Designing a minibinder against a DUF7344 domain-containing protein

The target is a DUF7344 domain-containing protein from Natronolimnohabitans.

Target sequence, possibly a single domain of the protein: MTPPINLPEPTIVSESGLEATAAVMGLLAAQRRRALLRYLERVDGAATLSEVAEAIATETRRSDPAVISDHADAASRAVRDTRISLHHVHVPKLAEADAIDYDPETETLTLLERGRTLLERQAAVCGPIRE

Starting binder sequence: SKEIEKMLKEFREILKKVFSEEEADKIIKAVEKIFNIYKKKQSPSFKSTKEEDKEVLLMHFKLLLYQQYGIKVLKEVEKYLN

This is the structural model for those sequences.
């Protein structure tokens, strides 16, 4: 028998609290955004867009047993497609939310404090890396 | 949709193992509201599969529990999820 935790009524039933939770969920919904944040944490908080794209594309191949050995053309297309998606969709969303900083001159992504907070939530609700 | 309603009913029954019926109902209403906000914010051309919607709903459920009650409560509720 596990007794219920004695907590007050949820404070996030307010309209603003519900919208804040939905915004966090929007940031965490994409696997590539989650992978980007994880990678930046692993590499001391900063990496170029190309480094991130290569890491994510490589991780996807290793996570799918059907993709064990690629032709050079297929591997290059996977990295390019990942980079395009990161550059046009995921980086802007994370930067707008202050989770990362993006310097277009150096093409460098930097993990910010809000991004570290998102990683903590991601670990709690998304489970292992494959999810 | 019917799949989302079924899943919310399942979550409600799980929550009643940890919370009172009144608290479980409030949590479920909040999860439903948050999920609807998420769906409304998608572009009109956005498409998702039934399975993708269910995964997103589960993530909303867990995120709400985590943010409102913390990791210990989330882990307790997770014992009943399969």
């Amino acid at each position: 028998m596990t007794p219920p935790i004695n907590l007050p009524e949820p404070t996030i039933v307010s309209e603003s609290g519900l919208e804040a939770t939905a915004a966090v969920m929007g940031l965490l919904a994409a696997q590539r955004r989650r992978a980007l944040l994880r990678y930046l944490e692993r590499v001391d908080g900063a990496a170029t867009l190309s480094e991130v794209a290569e890491a994510i594309a490589t991780e996807t191949r290793r996570s799918d047993p059907a993709v064990i050995s690629d032709h050079a053309d297929a591997a290059s297309r996977a990295v390019r497609d990942t980079r395009i998606s990161l550059h046009h969709v995921h980086v802007p969303k994370l930067a707008e939310a202050d989770a990362i900083d993006y310097d277009p001159e150096t093409e460098t992504l930097t993990l910010l404090e809000r991004g570290r907070t998102l990683l903590e939530r991601q670990a709690a609700v998304c489970g292992p890396i494959r999810e | 949709s019917k799949e989302i309603e079924k899943m919310l009913k399942e979550f409600r029954e799980i929550l009643k193992k940890v919370f009172s019926e009144e608290e479980a109902d409030k949590i479920i209403k909040a999860v439903e509201k948050i999920f609807n906000i998420y769906k409304k914010k998608q572009s009109p051309s956005f498409k998702s599969t039934k399975e993708e919607d269910k995964e997103v709903l589960l993530m909303h459920f867990k995120l709400l529990l985590y943010q409102q009650y913390g990791i210990k409560v989330l882990k307790e509720v997770e014992k009943y999820l399969n």

All structures and effects on binding described here are computed estimates, and none has been tested by experiment.

1. Is the starting binder, our first reference, improved by E22->N/I71->M? It appears not; predicted binding hardly changes. Binder position 22 has no lasting contact with the target in either form. M71 rests against target A124, which I71 only grazed, and binder K33 gains a salt bridge to target E15. Added contacts need not add up to an advantage, and the reference stays.

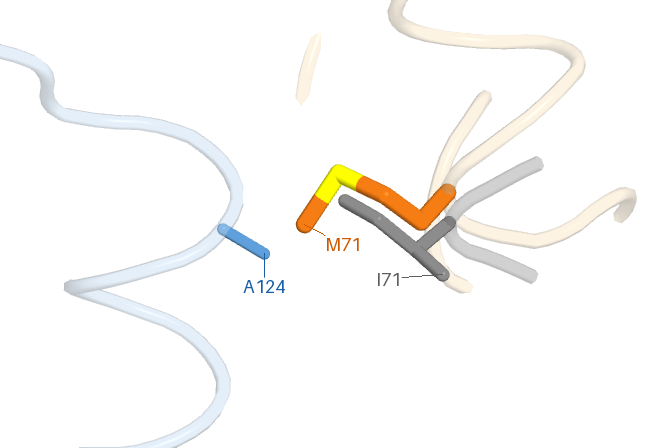
Binder I71->M beside target A124, with the old side chain gray, the new one orange and target residues blue. These views use one predicted model apiece and draw its polar contacts as dashes; the text goes by what most predictions agree on, which may be fewer bonds.

2. Would the L63->V/V73->T variant be preferred over the reference for engaging the target? No, the reference is predicted to bind better. Its L63, on helix 3, nestles among target T21, V24, M25, R121 and V125, while its V73 meets target L7. The variant cannot be placed reliably. Valine may be too short to fill the leucine's site, though either substitution could be responsible.

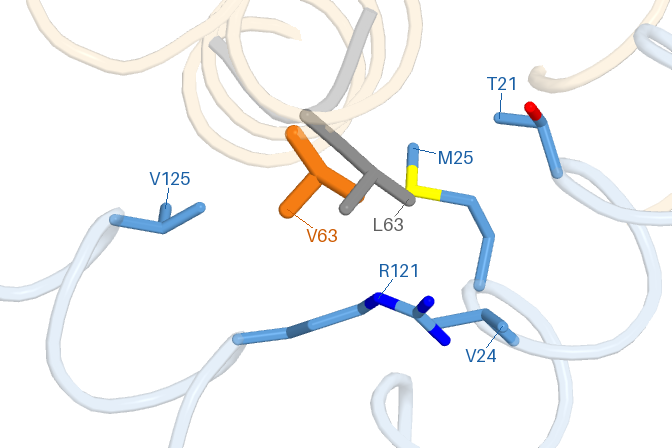
Binder L63->V with target T21, V24, M25, R121 and V125.

3. What does E23->D/Q68->M do to the interaction? Nothing notable; the modeled interaction holds, and the reference stays. Binder position 23 makes no steady contact either way. Q68 hydrogen-bonds to the backbone of target T11 and I12, whereas M68 only brushes T11, which suggests that those bonds are dispensable.

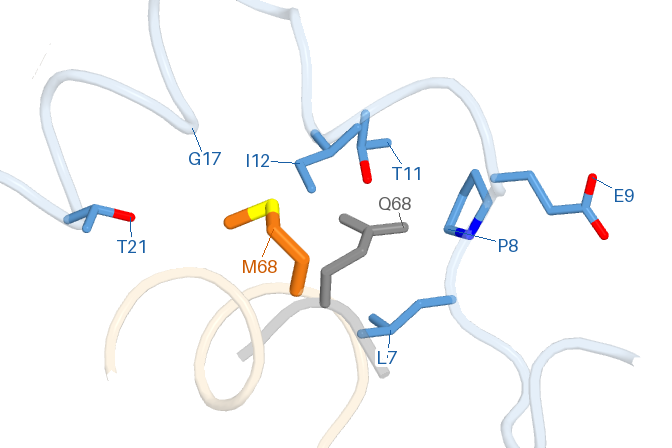
Binder Q68->M near target T11, I12 and their neighbors.

4. Is the K33->E/L63->Q variant likely to gain or lose affinity? It is predicted to lose a great deal. In the reference, binder K33 lies against target L18, and L63 occupies the patch around target V24, M25 and V125. No dependable binding arrangement emerges for the variant. Burying a polar amide in that greasy patch is plausibly costly, but the charge reversal at 33 may also contribute.

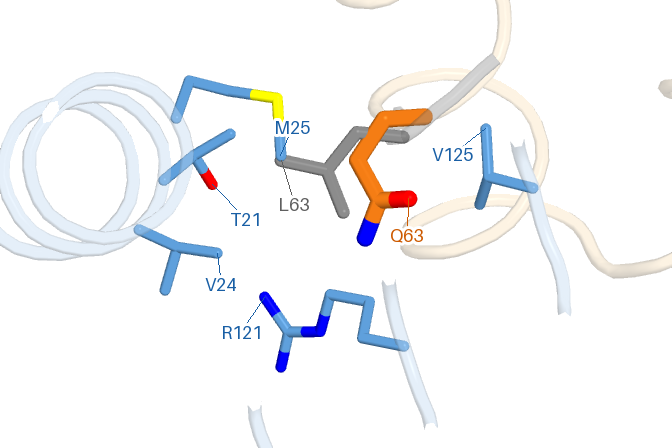
Binder L63->Q with target T21, V24, M25, R121 and V125.

5. Does I37->K/Q68->L improve the binder? It appears not; computed binding is about the same, and neither substitution is kept. Binder position 37 trades nonpolar contact with target L18 and A22 for a salt bridge to target E15, which binder K33 also joins. Leucine at 68 cannot make glutamine's hydrogen bonds and only skims target T11. Gains and losses may cancel, or all may be small.

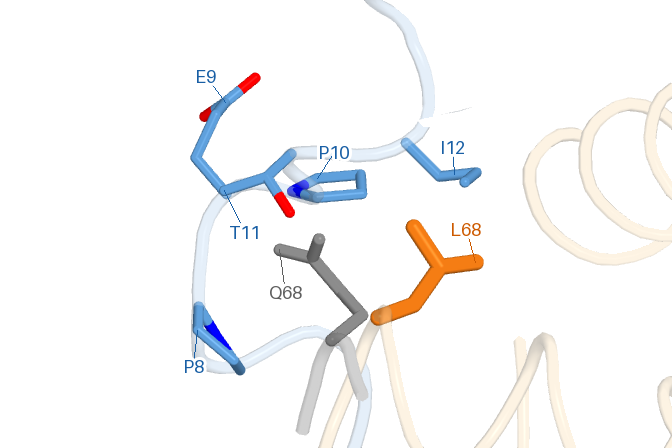
Binder Q68->L beside the target stretch from P8 to I12.

6. Would I37->V/E76->S be preferred over the reference? No; neither is predicted to bind better, so the reference stands. The shorter V37 keeps its contact with target A22 but lets go of L18, and S76 loses a faint contact with target T2. Both binder positions seem to tolerate trimming.

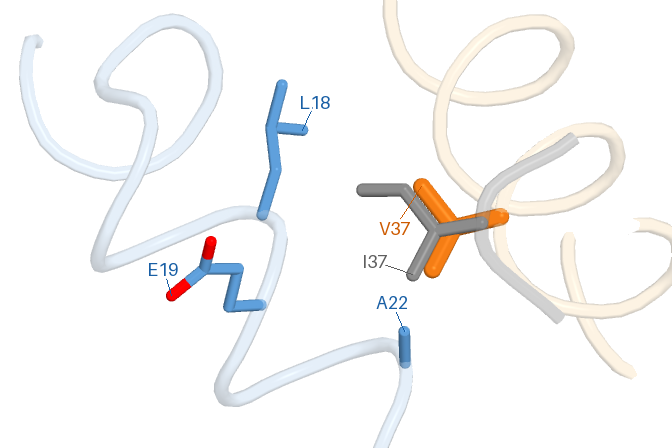
Binder I37->V with target L18, E19 and A22.

7. How does E23->Q/K41->R affect the interaction? It tightens the predicted interaction, and this variant becomes the reference. Neither of these helix 2 positions had a steady partner before. Now Q23 lightly touches target I5 and L7, and R41 reaches target E19, A22 and A23. Removing a negative charge may suit this acidic target, and arginine may reach farther than lysine, but the round cannot separate the two.

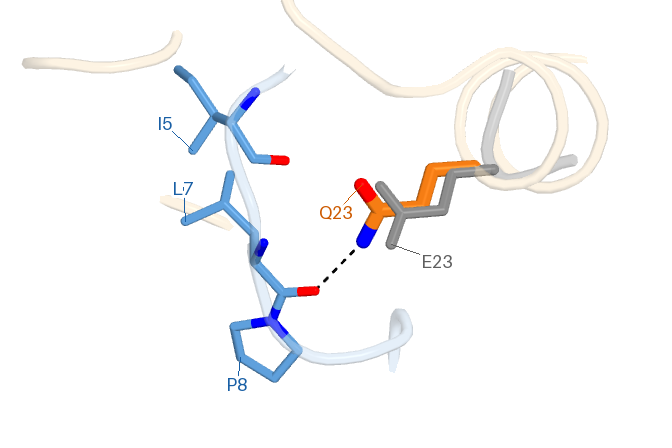
Binder E23->Q near target I5, L7 and P8.

8. Should we expect F46->Y to gain or lose affinity? A gain is predicted, and Y46 is carried forward. This binder loop residue has no lasting target contact with or without the hydroxyl. Elsewhere, binder Y69 gains a hydrogen bond to the backbone of target P8. The effect may be indirect; the contacts at 46 do not explain it.

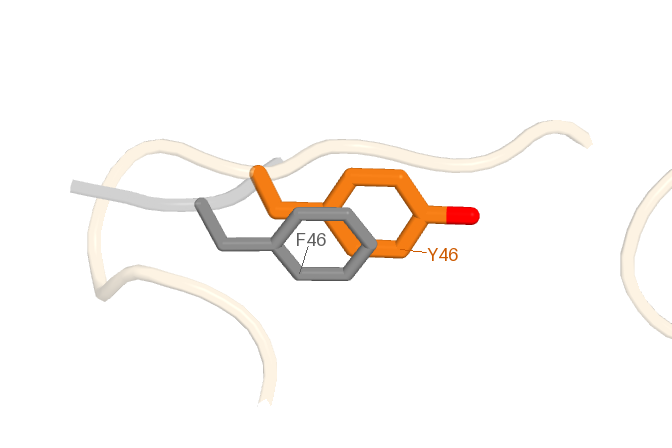
Binder F46->Y, with no target residue close enough to show.

9. Is the binder improved by H60->M? It appears so; modeled binding strengthens, and M60 joins the reference. Both side chains press against target M25, so a flexible, nonpolar methionine probably suits that neighbor better than a polar ring does. Binder Q23 also gains contact with target P10, although binder K26 and L64 lose their contacts with target E9 and I12, respectively.

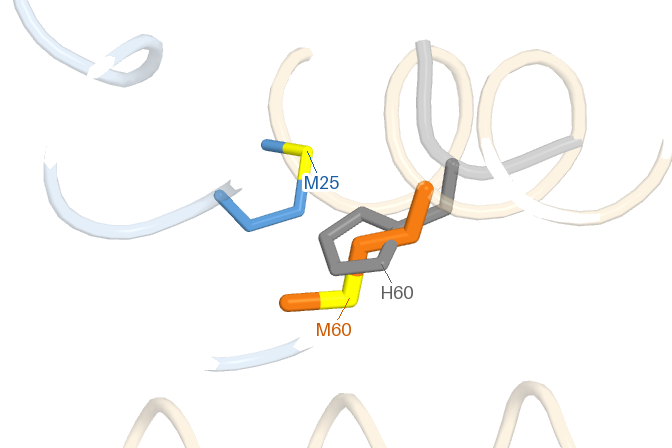
Binder H60->M beside target M25.

10. Would K62->E/Y66->E be favored for engaging the target? No, the reference is predicted to bind far better. Its K62 lies along target V125 and its Y66 covers target R121 and A124, while the variant finds no trustworthy placement. Two glutamates probably supply too little nonpolar surface here, and their charge may be unwelcome near target E120.

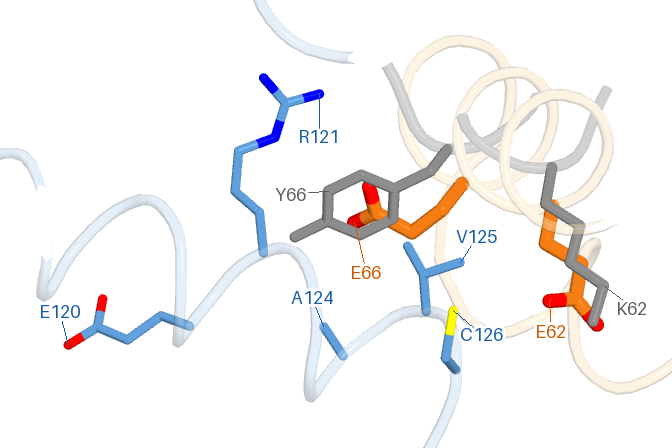
Binder K62->E/Y66->E with target E120, R121, A124, V125 and C126.

11. What does I34->E/L63->I do to the interaction? Predicted binding holds, though the binder shifts, and the reference is unchanged. Binder position 34 moves from target L18, T21 and A22 to A22, M25 and G26. I63 retains target V24, M25 and V125, exchanging T21 and R121 for L28. Set beside the valine and glutamine variants, this suggests that position 63 needs a nonpolar side chain of about leucine's size.

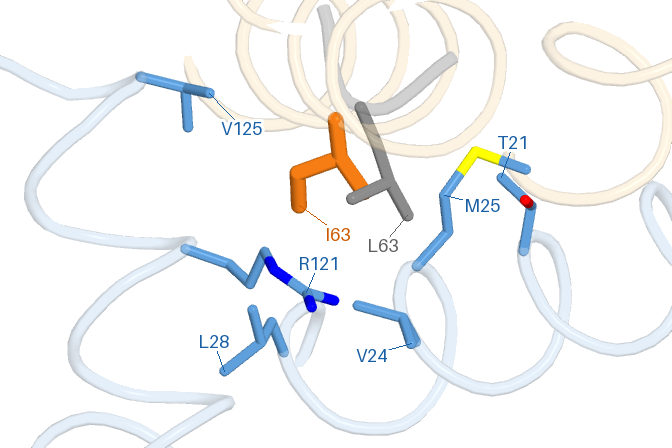
Binder L63->I with target T21, V24, M25, L28, R121 and V125.

12. Is Q68->R likely to gain or lose affinity? Likely neither; predicted affinity holds, and Q68 stays. In the current reference, binder Q68 only grazes target T11. Arginine settles more fully against it, but binder R41 loses a hydrogen bond to the backbone of target E19. Position 68 again looks permissive.

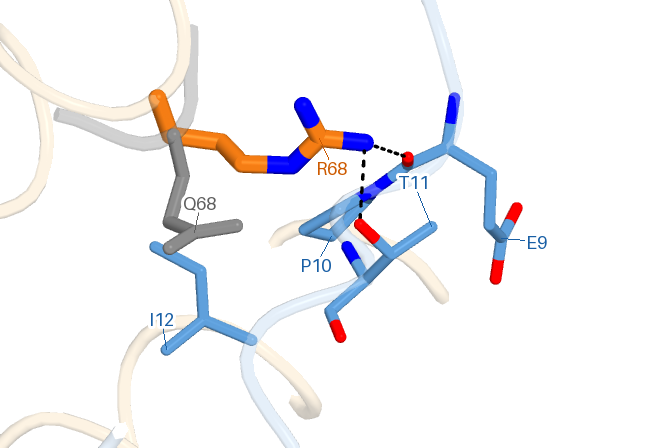
Binder Q68->R with target E9, P10, T11 and I12.

13. Does K33->V improve the binder? It appears not; predicted binding worsens. Both residues lie against target L18, and binder K26 even regains a salt bridge to target E9, so the contacts do not explain the loss. One possibility is that valine, which branches close to the backbone, supports helix 2 less well than lysine.

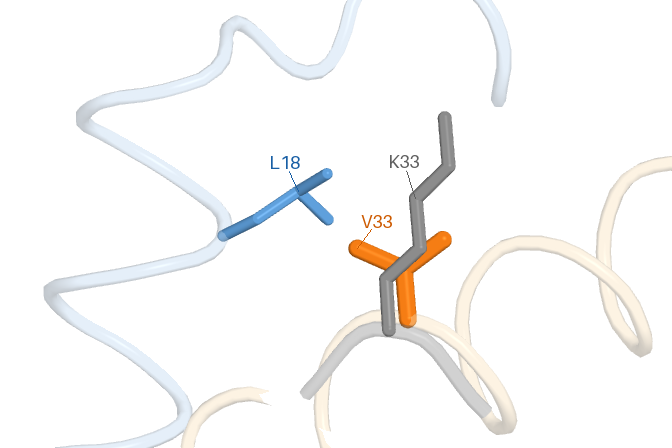
Binder K33->V beside target L18.

14. Would V56->A/K62->E be preferred over the reference? No, its computed binding is much weaker. A56 gives up a light touch on target M25, and E62 leaves target V125 for a salt bridge with R130. The binder shifts, separating its Y38 from target M25 and its L63 from target T21. Both variants containing K62->E fare badly, which casts suspicion on that substitution without isolating it.

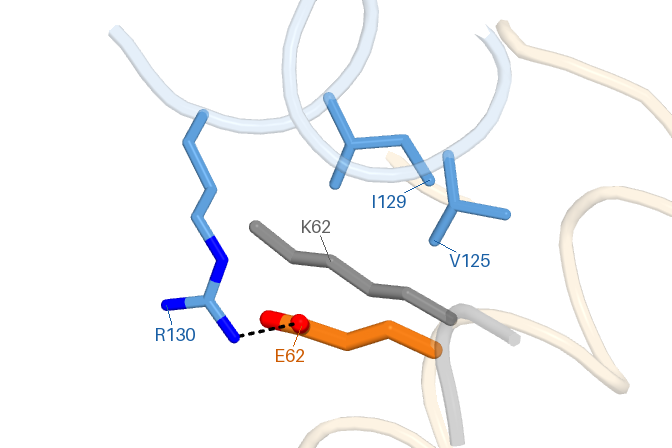
Binder K62->E with target V125, I129 and R130.

15. How does M60->T/Q67->D affect the interaction? Very little in the prediction, so neither substitution is kept. T60 still meets target M25. Binder Q67 hydrogen-bonds to target T21 and R121, whereas the shorter D67 forms a salt bridge with R121 and loses T21. The new charge pair may offset the missing bond.

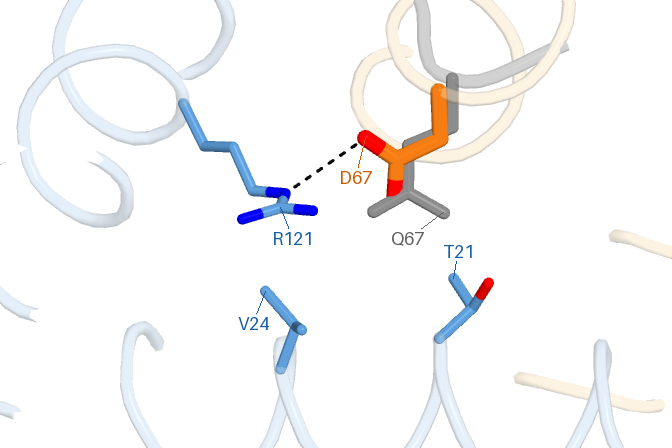
Binder Q67->D with target T21, V24 and R121.

16. Is V73->P likely to gain or lose affinity? It is expected to lose affinity. Binder V73 rests on target I5 in this reference, and proline finds no steady partner. Binder L74 also parts from target A124, and binder Q23 from target P10. Lacking a backbone amide hydrogen, proline may distort helix 4.

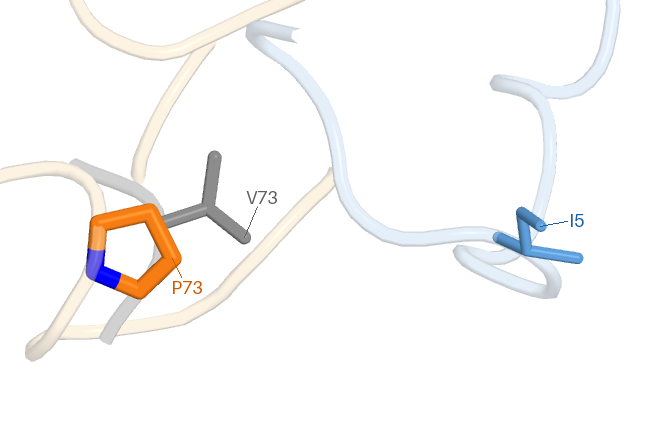
Binder V73->P beside target I5.

17. Is the binder improved by A30->R/Y66->P? It appears not; modeled binding weakens. R30 makes only glancing contacts, as alanine did, while position 66 abandons target R121 and A124 for L7. The binder moves, bringing its Y46 onto target V89 and P92 but taking its Y38 off target M25 and A29. Replacing an aromatic ring with proline in helix 3 is a plausible cause, though the bulkier R30 may share the blame.

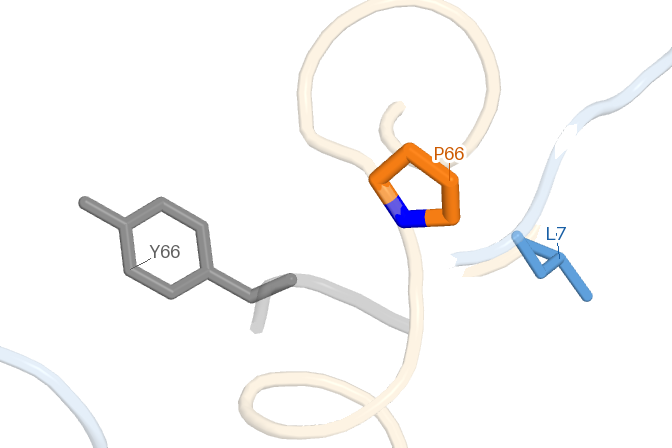
Binder Y66->P near target L7, with the old binder overlaid on the new pose.

18. Would M60->V/Q67->E be preferred over the reference? Yes, it is predicted to bind better, and both substitutions are kept. V60 maintains contact with target M25, and binder Q68 gains contact with target V13. E67 preserves the hydrogen bond to target T21 while forming a salt bridge with R121. Glutamate seems to combine glutamine's reach with aspartate's charge, although V60 may also contribute.

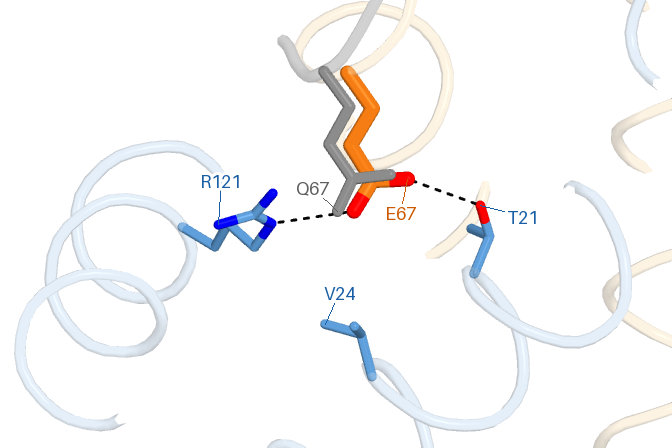
Binder Q67->E with target T21, V24 and R121.

19. What does L15->A do to the interaction? Nothing notable is predicted, and the reference stays. Binder position 15 lies on helix 1 and makes no lasting target contact in either form, which probably explains the indifference.

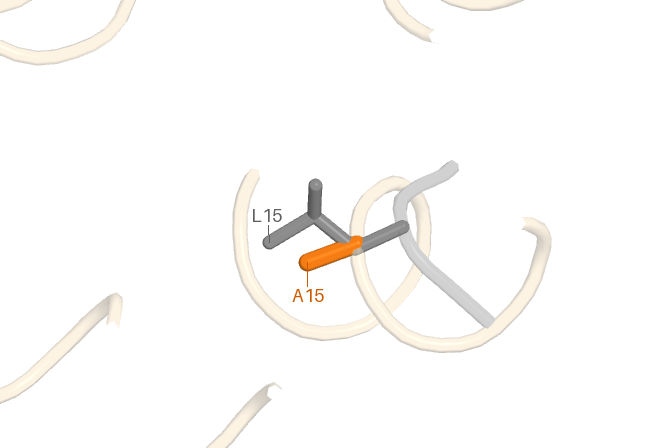
Binder L15->A, with no target residue near enough to draw.

The best design overall comes from round 18. It carries E23->Q/K41->R/F46->Y/H60->V/Q67->E and is predicted to bind far better than the starting binder, with a confidently modeled interface.

Final binder sequence: SKEIEKMLKEFREILKKVFSEEQADKIIKAVEKIFNIYKKRQSPSYKSTKEEDKEVLLMVFKLLLYEQYGIKVLKEVEKYLN

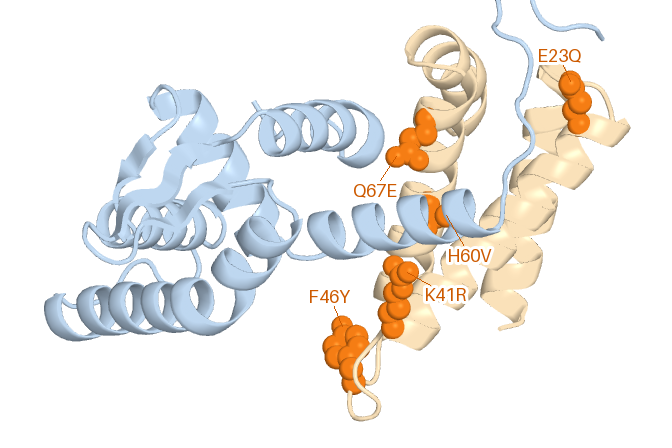
The whole final complex, with the target pale blue, the binder pale orange and side chains that differ from the start as orange spheres.

The predictions favor a binder that covers the target's helical surface from L18 to A29 and from R121 to C126 with mostly nonpolar side chains. On binder helix 3, that means a leucine-sized hydrophobe at 63, with V56, M59 and methionine or valine at 60 around target M25. Binder K62 and Y66 cover target V125, R121 and A124, while glutamate at 67 links target T21 and R121.

On binder helix 2, the favored arrangement lays K33, I34, I37 and Y38 along target L18 to A29, with R41 pairing with target E19. Nonpolar V73 and L74 on helix 4 meet target L7 and A124. Binder Q23 and Y46 accompany predicted gains for less clear reasons, and position 68 accepts varied side chains.

The predictions argue against valine at binder position 33 and proline at 73. Paired substitutions also counsel against a smaller or polar residue at 63, glutamate at 33, 62 or 66, and proline at 66. A new salt bridge looks most promising when it preserves the packing and hydrogen bonds already in place.